Side-chain substitutions in a minibinder directed at a bacterial hydrolase

A binder at this site had to cover exposed nonpolar side chains while also accommodating the serines, asparagines and acidic residues among them, which are costly to remove from water without a new partner. The target was a hydrolase from Pseudomonadota, possibly a single domain of the enzyme, and the binder was a helical miniprotein of 79 residues. All structures and effects on binding were computed, not measured.

Target sequence: MTTQFNNNNNNIDKNSALLVMDFQTTILNNFLPQDRAEDVIRNTSSLISATRAAGIPIIYVSVEFREGYPEVSQNNIIFSSIKDNGILITNSESSAIHDDIFPQENEIVIIKRRVGAFSFTELEMVLRTQGIETLILAGVTTSGVILSTVSQAFDLDYRLVIASDCCADPDHDTHVFLLEKILSQHAVVTSSSEISKYWV

Starting binder sequence: GPKTFAQKVEEQTIYAFDNGDLDAGMYFFWAPSVYREPEGHFIELSDDDLAELKAVLIKVARKYFSPEMAEDIIELLNS

In the starting model, the binder's first helix lay against target Ile77, and its second helix ran across the site, touching target Ile78, Leu147, Phe177 and Ile182, among others. The loop that followed reached target Asn30 and Phe31, and the fourth helix covered target Phe177. Each mutant was compared with the working design, meaning the best sequence up to that point.

Mutation of Gly25 to Lys, in the binder's second helix, gave a design expected to be a stronger binder than the starting sequence. Neither residue made a steady contact with the target, but the binder shifted in the site. Binder Phe29 came to rest against target Phe177, Leu178 and Ile182, while binder Tyr27 left target Val115 and binder Trp30 left target Leu147 and Thr174. The benefit was presumably indirect: lysine favors a helix more than glycine does, and its bulk may have changed how this helix was seated. The mutant became the working design.

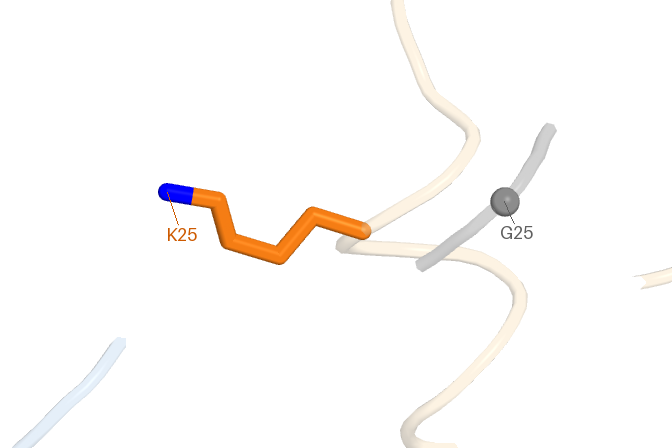
Gly25 to Lys, with the old binder laid onto the new pose, the old residue in gray and the new in orange; target residues, blue in close-ups, are too distant to appear here. Throughout, dashed lines are the polar contacts of just the one model drawn; the text goes by what most predictions agree on, which may be fewer bonds.

With Lys8 changed to Ile in the first helix, the design was expected to bind about as well as before. Both side chains lay against target Ile77, which binder Phe5 also touched in the mutant. The hydrocarbon portion of lysine apparently served this contact as well as a wholly nonpolar residue did. Lys8 was kept.

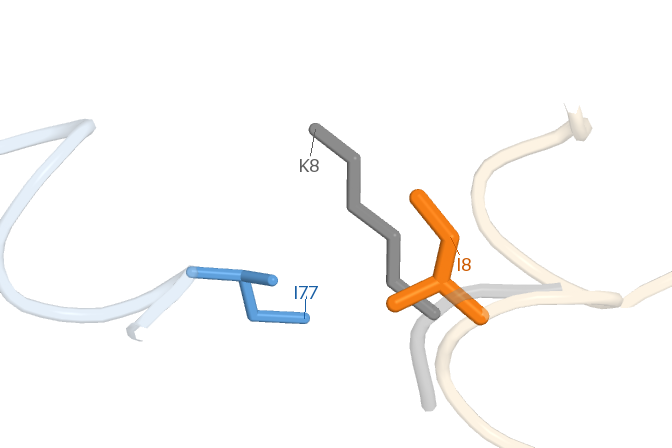
Lys8 to Ile, shown with target Ile77.

Changing Ser33 to Tyr in the second helix left predicted binding essentially unchanged. Serine had formed a hydrogen bond with target Asp169 and touched Thr174, whereas the ring leaned on target Ser143 and Pro170. Binder Arg36 lost its packing against target Asp173, and binder Glu37 moved away from the like charge of target Asp171. Elsewhere, binder Met26 reached target Gly144, and binder Met69 and Ile73 reached target Phe177. Gains and losses may have cancelled, and serine stayed.

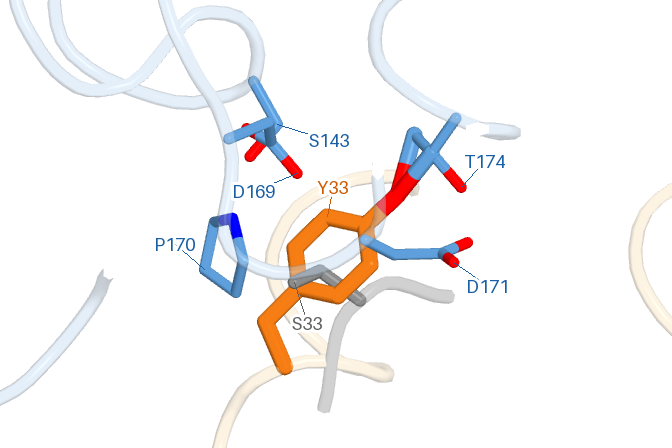
Ser33 to Tyr among target Ser143, Asp169, Pro170, Asp171 and Thr174, with the old binder superposed on the new pose.

The mutant carrying Ile43 to Met, in the loop after the second helix, was expected to be neither a stronger nor a weaker binder. Isoleucine only grazed target Ser81, and methionine came just within reach of target Ile77 and Ser81. The position seemed too peripheral for this exchange of nonpolar residues to matter, and the mutation was not retained.

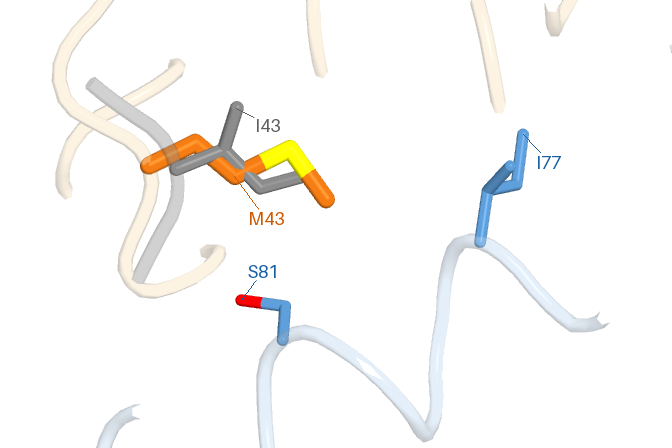
Ile43 to Met, beside target Ile77 and Ser81.

A weaker binder was expected from Leu76 to Tyr, in the fourth helix. Leucine had fitted against target Asp173, Thr174 and Phe177. Tyrosine kept the latter two and added a hydrogen bond to Thr174, and binder Tyr27 gained one to target Asn76. However, neither the new tyrosine nor binder Arg36 packed against target Asp173. The larger ring probably suited this space less well, at a cost that the hydrogen bonds did not repay. Leucine remained.

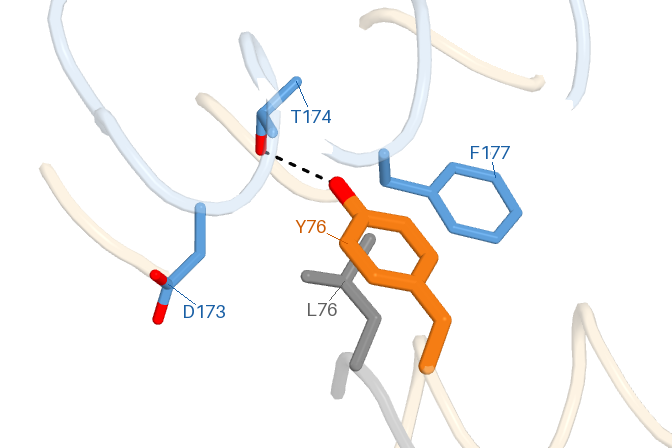
Leu76 to Tyr, shown with target Asp173, Thr174 and Phe177.

Mutation of Met26 to His, in the second helix, was also expected to weaken binding. In the working design, methionine lay against target Leu147, Ser151, Ile182 and His186. Histidine instead faced target Ile78, Val115 and Gly144 and formed a hydrogen bond with the backbone of Ser143. Among other changes, binder Ser33 and Arg36 lost their packing against target Thr174 and Asp173, respectively. A flexible nonpolar chain plausibly matched this largely hydrophobic surface better than a rigid polar ring, and Met26 was kept.

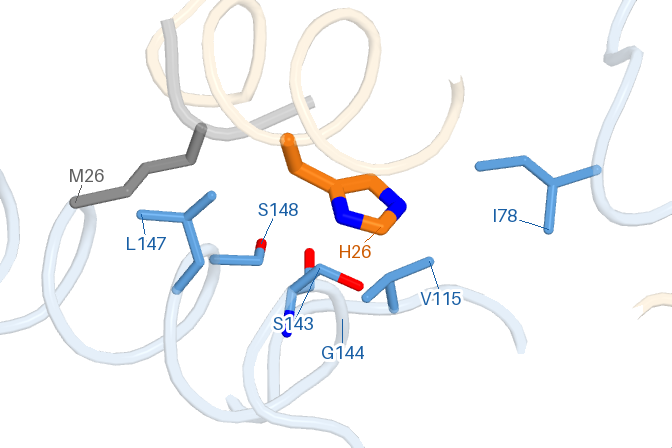
Met26 to His among target Ile78, Val115, Ser143, Gly144, Leu147 and Ser148, with the old binder laid onto the new pose.

When Phe5 was changed to Ile in the first helix, the result was expected to be a far weaker binder. Phe5 had no steady target contact in the working design, and the mutant could not be placed reliably on the target, so contacts did not explain the loss. The ring may have supported the binder's own fold, or the β-branched isoleucine may have destabilized the helix. The mutation was discarded.

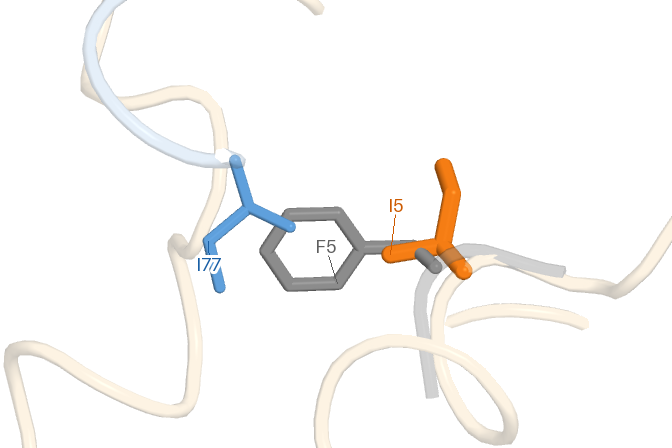
Phe5 to Ile and target Ile77, with the mutant laid onto the earlier design's pose.

Mutation of Arg36 to Val, in the second helix, made little difference to expected binding. Arginine had formed salt bridges with target Asp171 and Asp173, whereas valine made no lasting contact. Salt bridges near solvent often yield little net energy, and new packing of binder Met26 on target Gly144 and of binder Met69 and Ile73 on target Phe177 may have offset any loss. The working design kept its arginine.

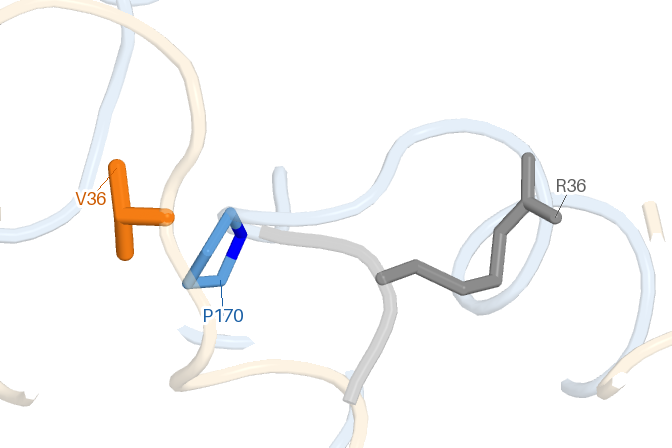
Arg36 to Val and target Pro170, with the old binder superposed on the new pose.

The Ser33 to Asn mutant was expected to be a binder of similar strength to the working design. At this second-helix position, the hydrogen bond moved from target Asp169 to Ser143, and the packing from target Thr174 to Pro170. Binder Arg36 also lost its salt bridge to target Asp173. Together with the tyrosine mutant, this suggested that the surrounding surface offered alternative partners of similar value. Ser33 again stayed.

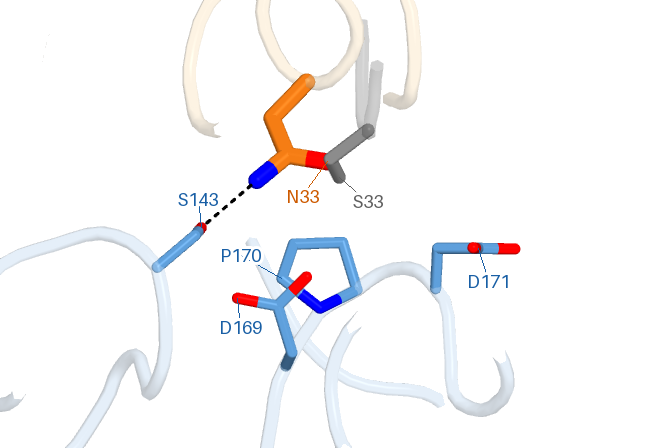
Ser33 to Asn among target Ser143, Asp169, Pro170 and Asp171, with the old binder laid onto the new pose.

Changing Val9 to Pro, within the first helix, produced what was expected to be a much weaker binder. Valine had only brushed target Ile77, yet no dependable bound arrangement emerged for the mutant. Proline lacks the amide hydrogen needed for helical hydrogen bonding, so a distorted helix was a likelier cause than the loss of so light a contact. Valine was retained.

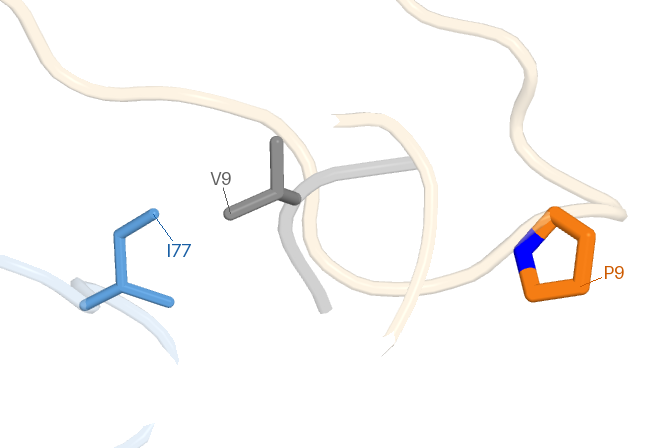
Val9 to Pro and target Ile77, with the mutant superposed on the earlier design's pose.

Shortening Leu76 to Val in the fourth helix was expected to give a weaker binder. Valine still touched target Asp173 and Phe177 but no longer reached Thr174. Binder Met69 and Ile73 gained contact with target Phe177, and binder Ser79 formed a hydrogen bond with target Asp173, without making up the difference. Since a larger and a smaller residue had both fared worse, leucine's size and shape appeared to matter, and it was kept.

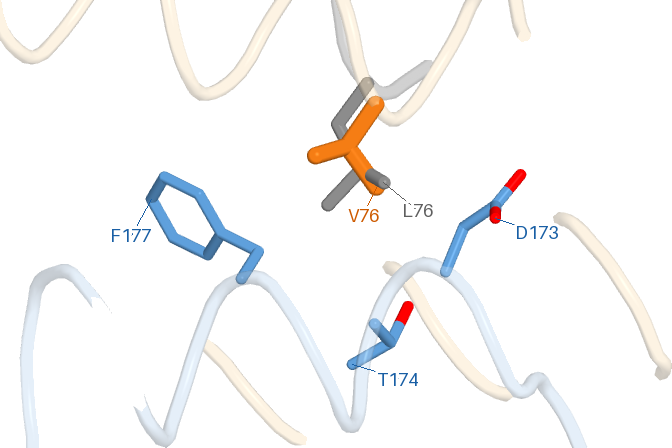
Leu76 to Val, beside target Asp173, Thr174 and Phe177.

The mutant with Ser79 changed to Tyr, at the binder's C terminus, was expected to be a far weaker binder. Either residue made only glancing contact with target Asp173. Farther away, binder Ser33 lost its hydrogen bond to target Asp169 and its contact with Thr174, and binder Arg36 stopped packing against target Asp173. The bulky ring may have disturbed this acidic stretch, although similar losses had been tolerated in the Ser33 to Tyr mutant, so the size of the effect remained unexplained. The mutation was not kept.

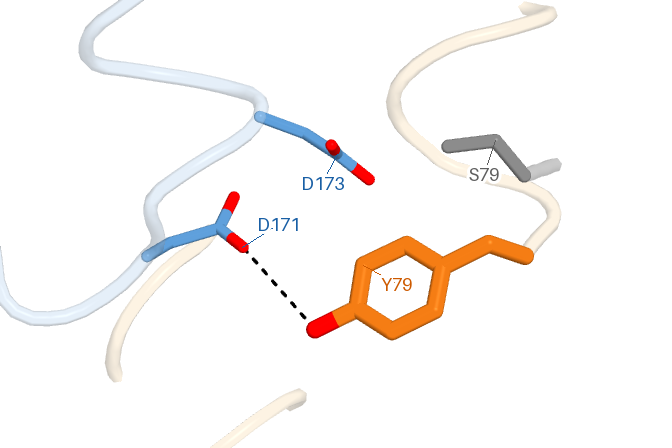
Ser79 to Tyr, shown with target Asp171 and Asp173.

For Leu76 to Gln, in the fourth helix, the expectation was a much weaker binder. Where leucine had covered target Asp173, Thr174 and Phe177, no contacts could be assigned to glutamine because the modelled complex was too uncertain. Glutamine is close to leucine in size but ends in a polar amide, which suggested that the position needed nonpolar character as well as a good fit. Leu76 stayed in place.

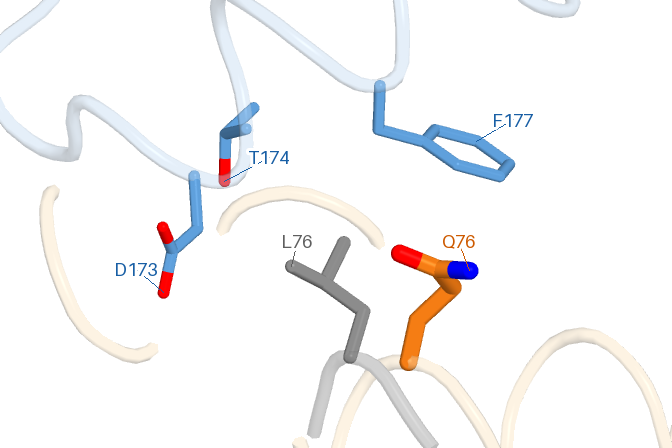
Leu76 to Gln, with target Asp173, Thr174 and Phe177.

Mutation of Phe42 to Met, in the loop after the second helix, was expected to make a stronger binder. Phenylalanine had touched target Asn30, Phe31, Asn85 and Ile87 and made a backbone hydrogen bond with Ser81. Methionine kept only the contacts with target Asn30, Phe31 and Asn85, while binder Met26 gained target Gly144 and binder Met69 and Ile73 gained target Phe177. Those same gains had appeared in neutral mutants, so they could hardly explain the improvement alone. The more flexible side chain may have let the loop settle with less strain. Met42 joined Lys25 in the working design.

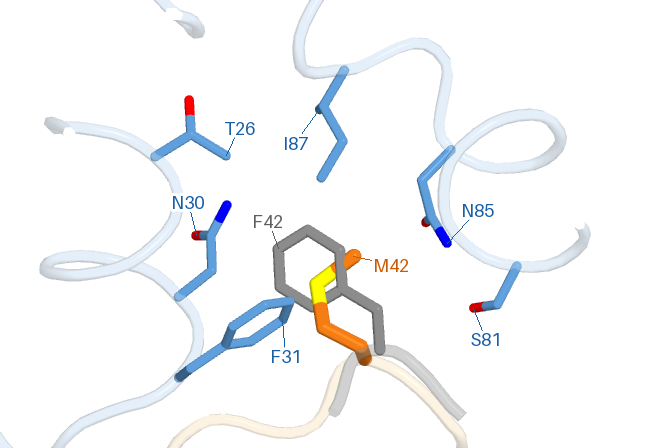
Phe42 to Met among target Thr26, Asn30, Phe31, Ser81, Asn85 and Ile87.

With Pro32 changed to Val in the second helix, the mutant was expected to be a far stronger binder than the working design. Proline had made no steady target contact, valine merely skimmed target Thr174, and binder Leu76 lost its contact with that threonine. These small changes did not account for the gain. More probably, removing proline restored backbone hydrogen bonding in the helix that presented binder Met26 and Phe29 to the target. The mutation was carried forward.

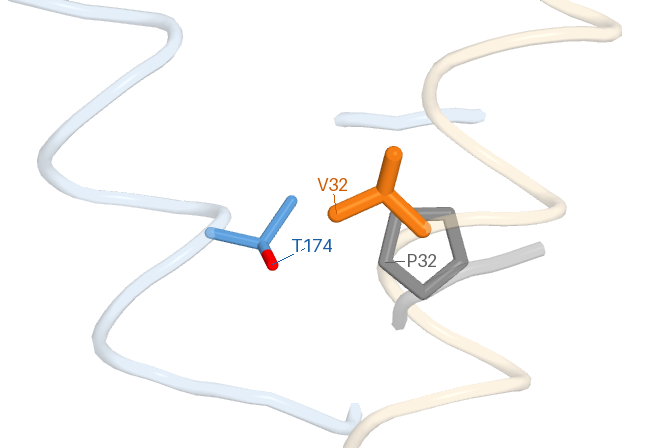
Pro32 to Val, beside target Thr174.

The best design overall combined Gly25 to Lys, Pro32 to Val and Phe42 to Met. It was expected to be a far stronger binder than the starting sequence, and its interface was predicted with confidence.

Final binder sequence: GPKTFAQKVEEQTIYAFDNGDLDAKMYFFWAVSVYREPEGHMIELSDDDLAELKAVLIKVARKYFSPEMAEDIIELLNS

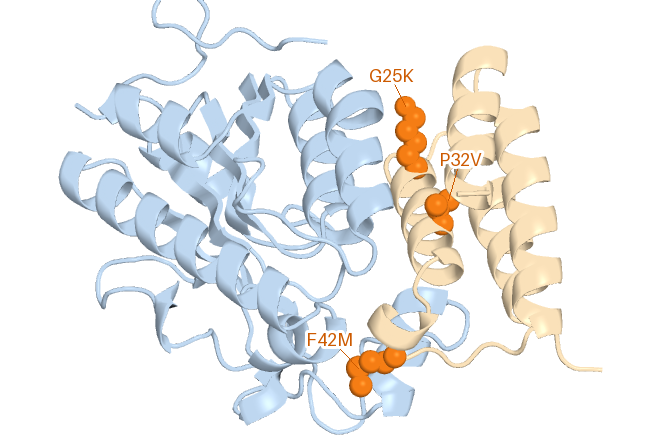
The whole final complex, with the target in pale blue, the binder in pale orange and the side chains that differ from the start as orange spheres.

Taken together, the predictions favored a binder that presented nonpolar side chains from well-formed helices. In the final model, binder Met26 covered target Ile78, Val115, Gly144, Leu147 and Ser148, and binder Phe29 covered target Leu147, Phe177, Leu178 and Ile182. Binder Tyr27 and Trp30, with Lys8, Val9 and Gln12, engaged the patch formed by target Ile77 and Ile78. Binder Met69, Asp72, Ile73 and Leu76 gathered around target Phe177, with Asp72 also forming a salt bridge to target Lys181. Among the binder contact positions that were varied, the predictions preferred methionine to histidine at 26, methionine to phenylalanine at 42, and leucine to a larger, smaller or polar residue at 76. Positions 8, 33, 36 and 43 tolerated the substitutions tried, even where salt bridges were lost.

Binder residues with little or no target contact mattered as much. The predictions favored lysine over glycine at 25, valine at 9 and 32, and retention of Phe5 and Ser79. They disfavored proline at either of the helical positions 9 and 32, a bulky ring at the C terminus, and trading well-fitted nonpolar packing at 26 or 76 for an added hydrogen bond.